# A helical minibinder against a YCII-related protein

Target, a YCII-related domain-containing protein from Bacillota: MLFMLIVKASKNSEAGNLPPVELMQAMTQFNENLVQAGVRIMARGLHPSSNALRISYPIAGGEPVIMEGPFSEPKDLIAGFILIDVQSKEEAVYWAKRMPDPQGYGEGEIELRQVF

Starting binder, 71 residues: SPTFEDLEEFASILAEIFEEHGNDYSLRRVERLLERIEDALDEGSDDEEEAEEIRRQLADLFRRNWSMLTN

This is the structural model for those sequences.
């Protein structure tokens, strides 16, 4: 079963600020644990939204609307993701609960989503 | 703003992680940044523009290598 651990952006990650050193060490260990358990498919960090486009379709059958970043709502943005392949949803939740704060500064949020 | 001491701490840990994972290209990039940081520390520099540039490059290396930090 495929699940995605989605890391939300923060004000600090959008500004390109360095994470706390403890976060870097903790995230490295967590990702090693996923690899050692054989459940990690891939992981990627994303550029800040200053490098992003949003393309919206506000009118059915109409022209798209293009908006260039940066965008102001970090919780609507993705800073990174980990794709995992696990045997059950309970296993996915086990890993999600053990993920350290990926942003620090009291700004971290992750979302666990099942992938088709 | 980060100090050059803060940048040295971050860059040193990042270099250790890249070396442990055999990421020679990113390791060389961080080592060049460490040379600039060490030169600034030796000179007692407080050049905020230089510190900010080094911070941006370290942040880019960390984010670019997010998956490699773990493998």
């Amino acid at each position: 079963m495929l699940f995605m651990l989605i890391v939300k952006a923060s004000k600090n990650s959008e500004a390109g600020n360095l994470p706390p050193v403890e976060l870097m060490q903790a995230m490295t260990q967590f990702n090693e644990n996923l690899v050692q358990a054989g459940v990690r498919i891939m992981a990627r960090g994303l550029h800040p939204s200053s490098n992003a486009l949003r393309i919206s379709y506000p009118i059915a059958g109409g022209e798209p609307v293009i908006m260039e970043g940066p965008f102001s709502e970090p919780k609507d943005l993705i800073a990174g993701f980990i794709l995992i392949d696990v045997q059950s949803k309970e296993e996915a939740v086990y890993w999600a609960k053990r993920m350290p704060d990926p942003q620090g500064y009291g700004e971290g949020e992750i979302e666990l989503r099942q992938v088709f | 703003s980060p100090t050059f001491e803060d940048l040295e701490e971050f860059a040193s840990i990042l270099a250790e992680i890249f070396e442990e994972h055999g990421n020679d290209y990113s390791l060389r990039r961080v080592e060049r940044l460490l040379e600039r940081i060490e030169d600034a520390l030796d000179e007692g520099s407080d050049d905020e523009e230089e510190a900010e540039e080094i911070r941006r490059q370290l942040a880019d290396l960390f984010r670019r290598n997010w998956s490699m930090l773990t493998n």

The site spans a target loop around Gly16, Leu18 and Pro19, a helix running from Val21 through Met24 to Glu32, and a patch of strands including Val7, Ala43 and Ile82, with Arg40 nearby. The starting binder lays Phe10, Ile13, Leu14 and Ile17 of its first helix against target Met24 and its neighbors. Its third helix brings Arg55 to the loop and Trp66 to the strands.

All structures and binding outcomes here come from computation, and none has been measured. Each variant is built on the current lead, initially the starting binder, and compared with it.

## The target's Met24 helix and neighboring strands

Honestly, the F10Y, F62W, T70V variant looks like a wash for predicted binding. Binder Tyr10 stays against target Leu18, Val21 and Met24, and its hydroxyl allows a hydrogen bond to the Pro19 backbone. Binder Trp62 extends its reach to target Met27, while Val70 gives up threonine's hydrogen bond to target Arg40 and moves against Glu32. Gains and losses may cancel, and the starting binder remains the lead.

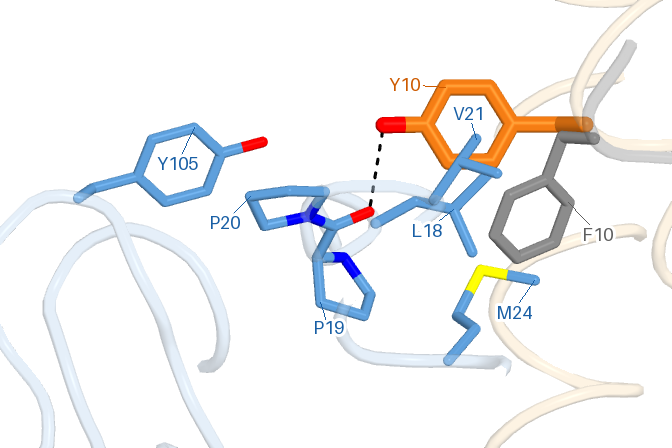
F10Y beside target Leu18, Pro19, Val21 and Met24, with the old side chain gray, the new one orange and target residues blue. Each close-up shows one of several predicted models, with close polar atoms joined by dashes; some don't hold up in repeat predictions, and the text doesn't count them.

The L7V, L14F pair is worth a look, because it impairs predicted binding. Binder Leu7 only grazes target Leu18, and Leu14 rests on Met24, but the variant cannot be placed reliably. A rigid ring may fit poorly beside Met24, or valine may weaken the first helix. The pair is dropped.

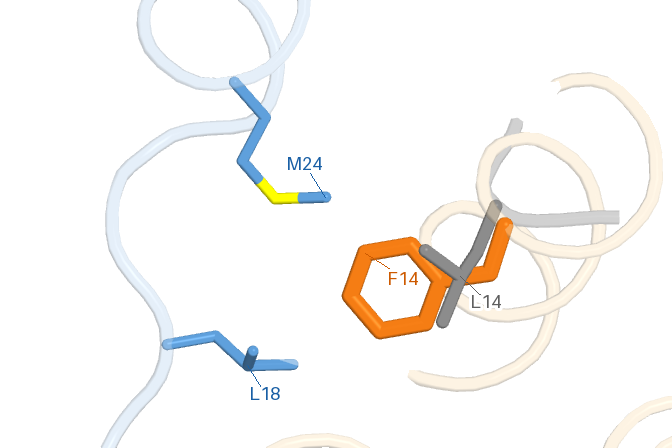
L14F with target Leu18 and Met24.

L69I is evaluated for its effect on binding, and the computed call is neutral. Binder Leu69 brushes target Thr28, whereas isoleucine settles against Asn31, Glu32 and Val35. Next door, binder Thr70 loses target Asn31 and Arg40, and Ser67 loses Ala43. This looks like an even trade, and Leu69 stays.

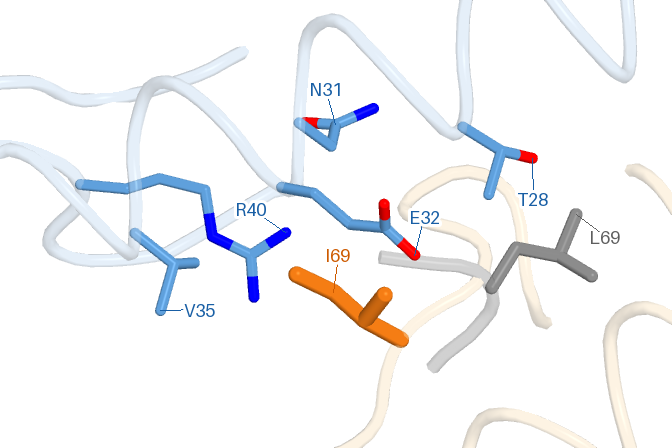
L69I with target Thr28, Asn31, Glu32, Val35 and Arg40.

Honestly, W66N looks like a wash in the prediction. Binder Trp66 covers target Val7, Met27, Ala43 to Gly45 and Gly80 to Ile82, while the small, polar asparagine only skims Met27, Thr28, Asn31 and Arg40. A backbone hydrogen bond from binder Leu69 to target Arg40 replaces the one from Thr70. The contacts do not explain why losing so much packing costs so little. The lead keeps Trp66.

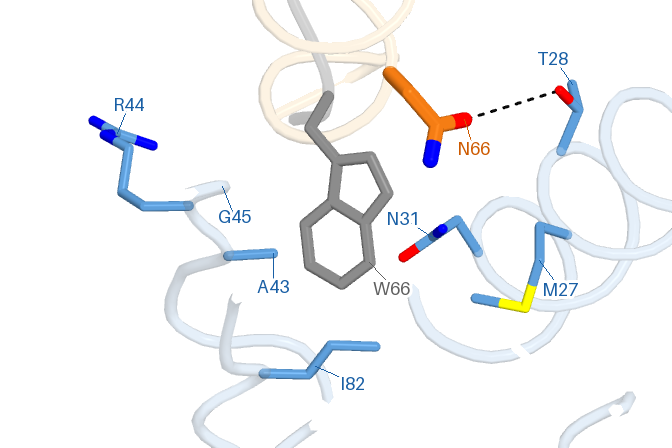
W66N with target Met27, Asn31, Ala43, Arg44, Gly45 and Ile82.

## Around the target's Leu18 loop

The A59M, F62H, M68I combination is worth a look, because it improves predicted binding. Binder Ala59 hardly reaches target Gly16 and Leu18, and the longer methionine lies against both. Binder His62 keeps phenylalanine's contacts with target Pro19 and Met24, and position 68 has no lasting contact before or after. Elsewhere, binder His21 meets target Glu32, while Ser67 loses Arg40 and Ala43. Filling the space by the loop is a plausible cause, though the substitutions are not separated here. This variant becomes the current lead.

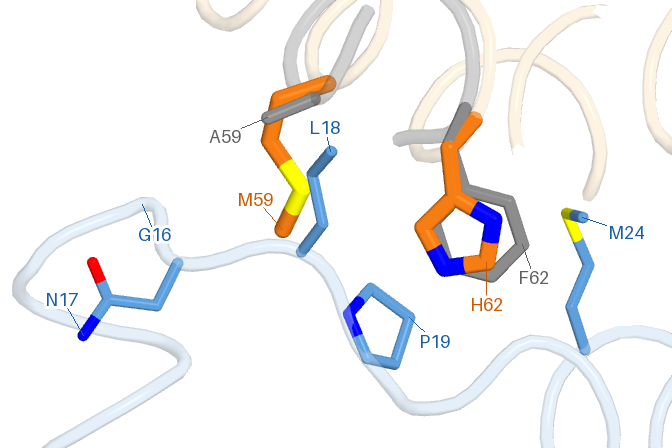
A59M and F62H with target Gly16, Asn17, Leu18, Pro19 and Met24.

I13L, R55V and R63H are evaluated together, and the predicted effect is unfavorable. Binder Leu13 keeps target Met24 and Gln25 but loses Val21. In the lead, binder Arg55 and Arg63 hydrogen-bond to the target backbone at Gly16 and Ser13, respectively. Both bonds disappear, with Val55 left on target Leu18 and His63 moving from Pro48 to Gly45. The shorter side chains probably cannot reach those backbone groups, but the blame cannot be divided. None is kept.

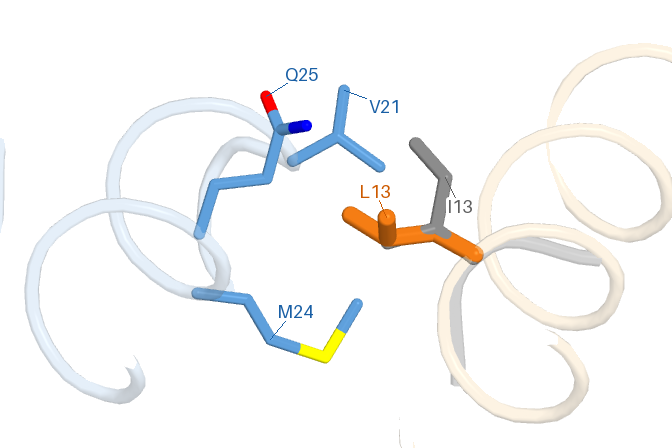
I13L with target Val21, Met24 and Gln25.

Honestly, R55E looks like a big step backward for predicted binding. The lead's Arg55 lies along target Leu18 and bonds to the Gly16 backbone, whereas the variant has no dependable placement. Glutamate is shorter, oppositely charged and unable to donate a hydrogen bond to a carbonyl, any of which could matter. This lone substitution argues strongly for retaining Arg55.

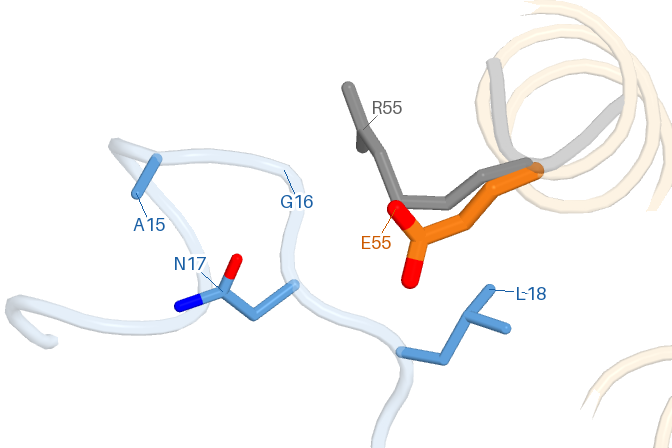
R55E, overlaid on the earlier design's pose, with target Ala15, Gly16, Asn17 and Leu18.

M59Q is worth a look, because it weakens modelled binding. Binder Gln59 still touches target Gly16 and gains a hydrogen bond to the Ser13 backbone, but loses methionine's contact with Leu18. Binder Leu58 moving onto target Leu18 and Arg63 bonding to the Leu46 backbone do not make up the difference. Nonpolar cover here seems more valuable than added hydrogen bonds, so Met59 stays.

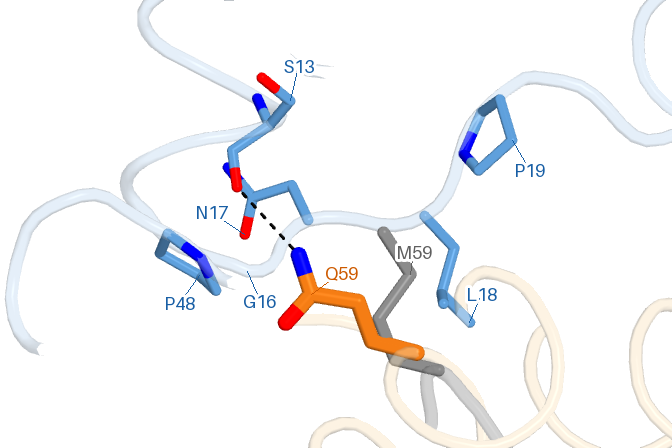
M59Q with target Ser13, Gly16, Leu18 and Pro19.

E9M and F10A are evaluated as a pair, and the computed call is strongly unfavorable. In the lead, binder Glu9 leans on target Val21, and Phe10 spans Leu18, Pro19, Val21 and Met24. No trustworthy complex emerges for the variant. Removing the ring from this hydrophobic cluster is the likelier cause, although Met9 may contribute. The lead is unchanged.

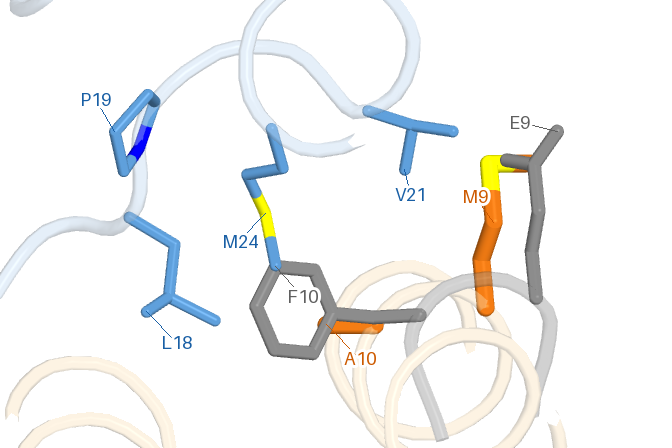
F10A and E9M with target Leu18, Pro19, Val21 and Met24.

Honestly, the I13W, R55V, H62M variant looks like a major setback in the prediction. Its placement is too uncertain to read new contacts. Tryptophan may crowd target Val21, Met24 and Gln25, where binder Ile13 sits. Val55 also removes the side chain that bonds to target Gly16, and Met62 takes away a ring beside target Pro19 and Met24. Any of these could contribute, and all are discarded.

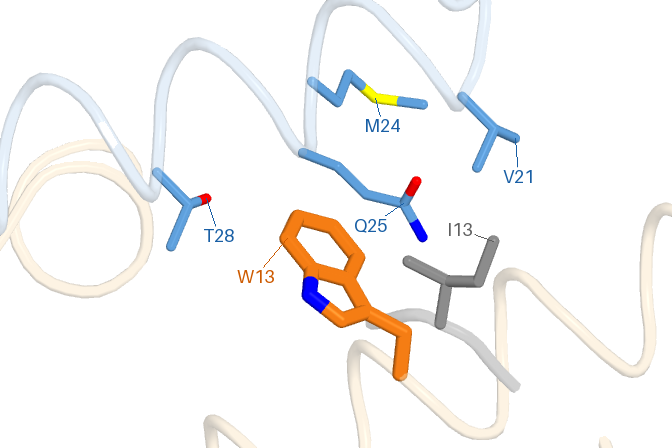
I13W with target Val21, Met24, Gln25 and Thr28.

R63Y is worth a look, because it impairs predicted binding. Binder Arg63 bonds to the target's Ser13 backbone and rests against Pro48, while tyrosine makes only glancing contact with Ser13 and Gly45. Binder Met59 also slides from target Gly16 to Pro19, and Phe10 loses Val21. A long, flexible donor appears to suit this spot better than a ring, and Arg63 stays.

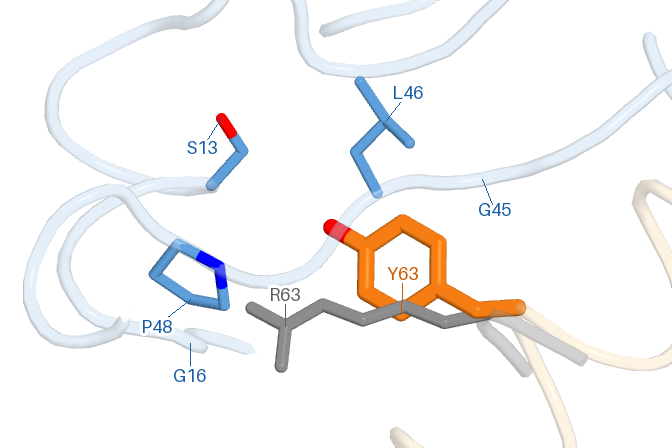
R63Y with target Ser13, Gly16, Gly45, Leu46 and Pro48.

F10Y, H62N and R63W are evaluated together, and the modelled call is unfavorable. Binder Tyr10 preserves phenylalanine's contacts and again bonds to the target's Pro19 backbone, but Asn62 only brushes Pro19 and Met24. Binder Trp63 exchanges target Ser13 and Pro48 for Gly45 and Ala79, while Trp66 loses Arg44, Gly45 and Gly80. Since tyrosine was tolerated earlier, positions 62 and 63 are the likelier culprits. The variant is set aside.

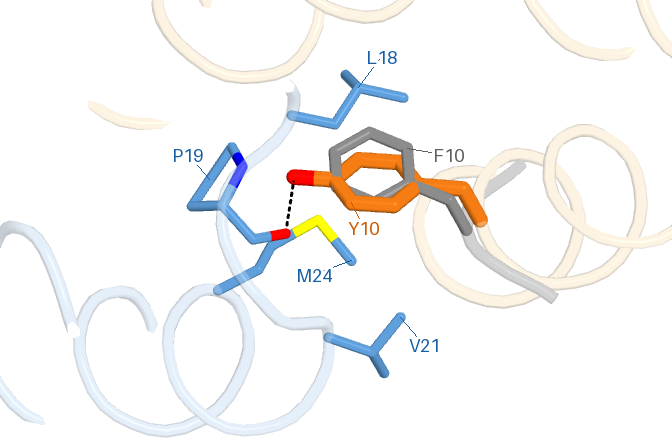
F10Y with target Leu18, Pro19, Val21 and Met24.

## The binder's C-terminal end and first helix

Honestly, the S67D, T70G variant looks like an improvement in predicted binding. Where the lead's Ser67 touches target Arg44, Asp67 lies against Ala43 and makes a backbone hydrogen bond to Arg40. Binder position 70 shifts its light contacts from target Val35 and Arg40 to Met27 and Asn31, and Leu69 gains Met24. Glycine's flexibility may let the tail resettle, and an acid may suit the nearby target arginines, though no salt bridge appears. Both substitutions enter the current lead.

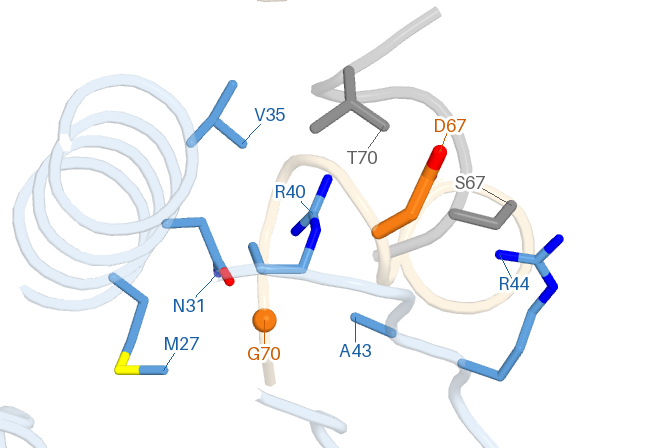
S67D and T70G with target Met27, Asn31, Val35, Arg40, Ala43 and Arg44.

The L58Q, N71I pair is worth a look, because it sharply reduces predicted binding. The lead's Leu58 grazes target Leu18 and its Asn71 rests on Met27, but the variant finds no convincing position. A polar residue at 58 might disturb the binder's own packing, or isoleucine might fit badly at the tip. These modest contacts leave the size of the drop unexplained. Neither is adopted.

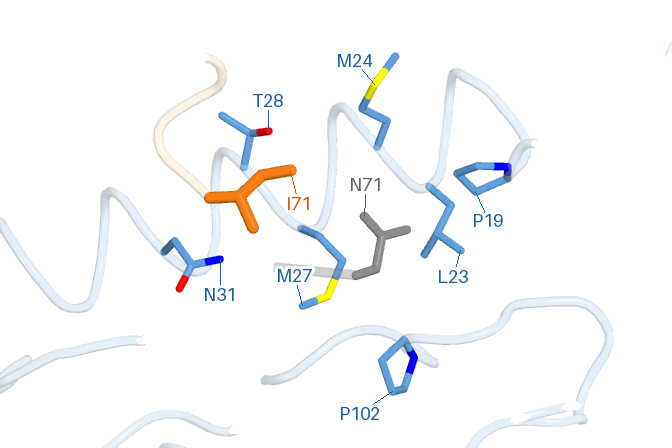
N71I, overlaid on the earlier design's pose, with target Leu23, Met24, Met27 and Pro102.

L7I and E9Q are evaluated jointly, and the predicted effect is unfavorable. Binder Ile7 loses leucine's faint contact with target Leu18, while Gln9 touches Val21 just as glutamate does. Binder His62 also loses target Pro19, hinting at a subtle shift along the loop, though the cause is unclear. Leu7 and Glu9 remain.

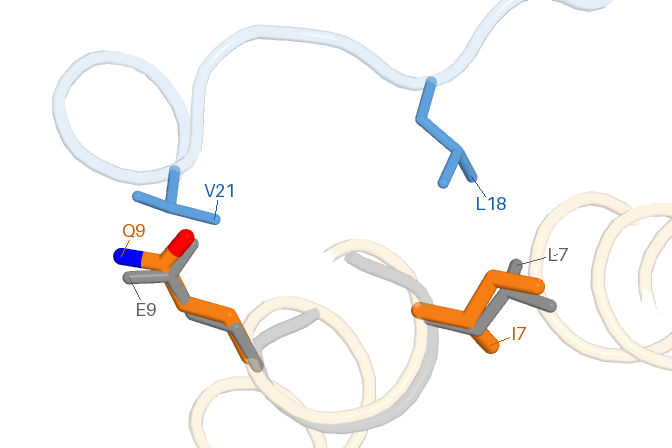
E9Q and L7I with target Leu18 and Val21.

Honestly, D67F looks like a large step backward in the model. Binder Phe67 keeps the backbone bond to target Arg40 and spreads from Ala43 over Val7, Arg44, Gly45, Gly80 and Ile82. That is the patch occupied by binder Trp66, which loses target Val7, Ala43 and Arg44 and meets Met27 as the whole binder shifts. The neighboring rings seem to compete for the same space. Asp67 stays.

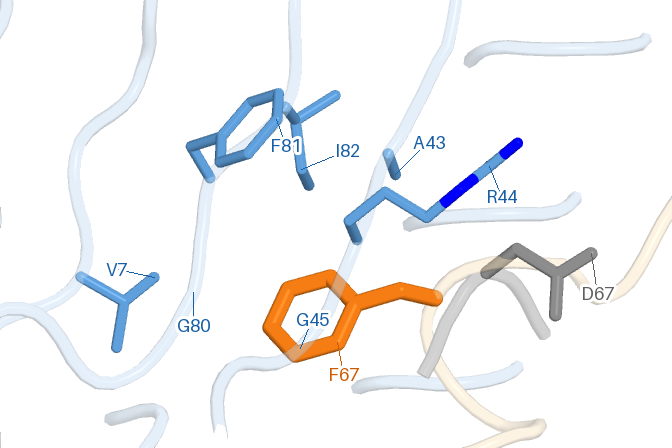
D67F with target Val7, Ala43, Arg44, Gly45, Gly80, Phe81 and Ile82.

I13V is worth a look, because it improves predicted binding. Binder Val13 touches target Val21, Met24 and Gln25 just as isoleucine does, so the contacts alone offer no explanation. A slightly smaller side chain may let the helices sit together more comfortably, which would fit the poorer results of the variants containing leucine or tryptophan here. Val13 joins the current lead.

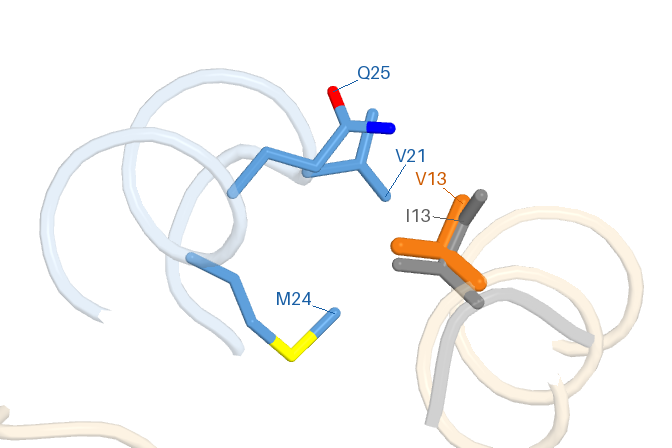
I13V with target Val21, Met24 and Gln25.

L14M and N71P are evaluated together, and the computed call is favorable. Binder Met14 keeps leucine's contact with target Met24. Binder Pro71 retains target Met27 and trades asparagine's contact with Leu23 for Val7 and Pro102. Binder Ile68 gains backbone hydrogen bonds to target Thr28 and Asn31, while Ile17 leaves Met24. Proline's compact ring may seat the tail in a way isoleucine cannot, though flexible Met14 could also help. Both are carried forward.

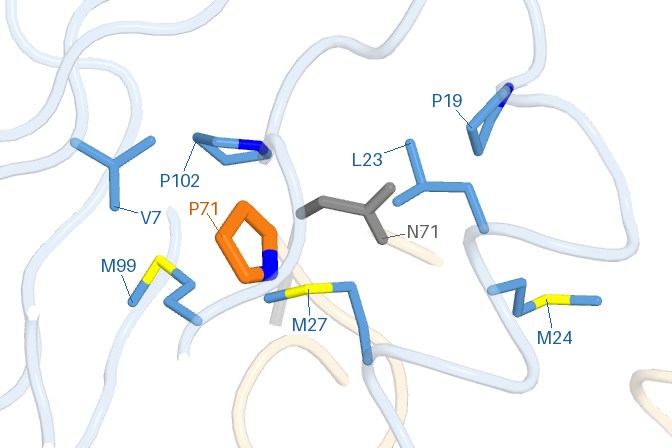
N71P with target Val7, Leu23, Met27 and Pro102.

Honestly, E43A looks like a wash for predicted binding. Binder position 43 lies in the second helix and has no persistent target contact as either glutamate or alanine, which likely explains the indifference. The lead keeps Glu43.

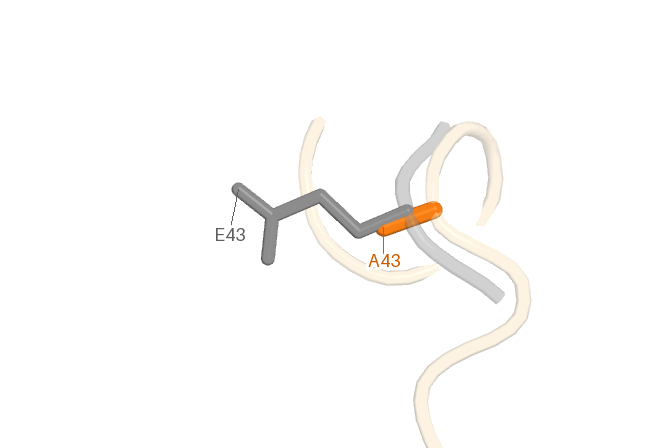
E43A, with no target residue near enough to be drawn.

## What this target wants from a binder

The best design overall carries I13V, L14M, A59M, F62H, S67D, M68I, T70G and N71P. Its interface is modelled with confidence, and its predicted binding is far better than the starting binder's.

Final binder: SPTFEDLEEFASVMAEIFEEHGNDYSLRRVERLLERIEDALDEGSDDEEEAEEIRRQLMDLHRRNWDILGP

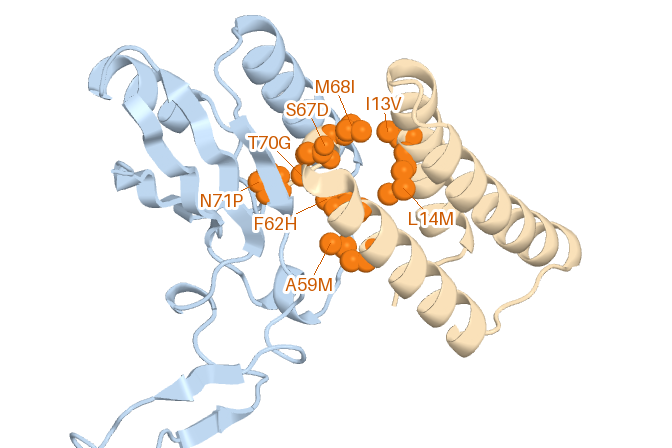
The final complex, with the target pale blue, the binder pale orange and side chains that differ from the start as orange spheres.

The predictions favor nonpolar cover for target Leu18, Pro19, Val21 and Met24. On the binder, that means an aromatic ring at 10, a small valine at 13 and methionine at 59. Met14 and His62 fit alongside them, although each arrived with other substitutions. The predictions also favor arginines at binder positions 55 and 63, which reach the target backbone at Gly16 and Ser13.

Binder Trp66 covers the target's strands, though asparagine did about as well when tried in the starting design. Beyond it, the favored tail combines Asp67 near target Arg40, backbone bonds from Ile68 to target Thr28 and Asn31, a flexible Gly70, and Pro71 against target Val7, Met27 and Pro102.

On the binder, single substitutions argue against an acid at 55, glutamine at 59, tyrosine at 63 and a second aromatic ring at 67. Combined substitutions suggest, less firmly, avoiding alanine at 10, bulky rings at 13 or 14, and branching close to the backbone at 7. An extra contact or hydrogen bond is not enough by itself, and the predictions favor additions that leave the packing and backbone bonds along the target's Leu18 loop intact.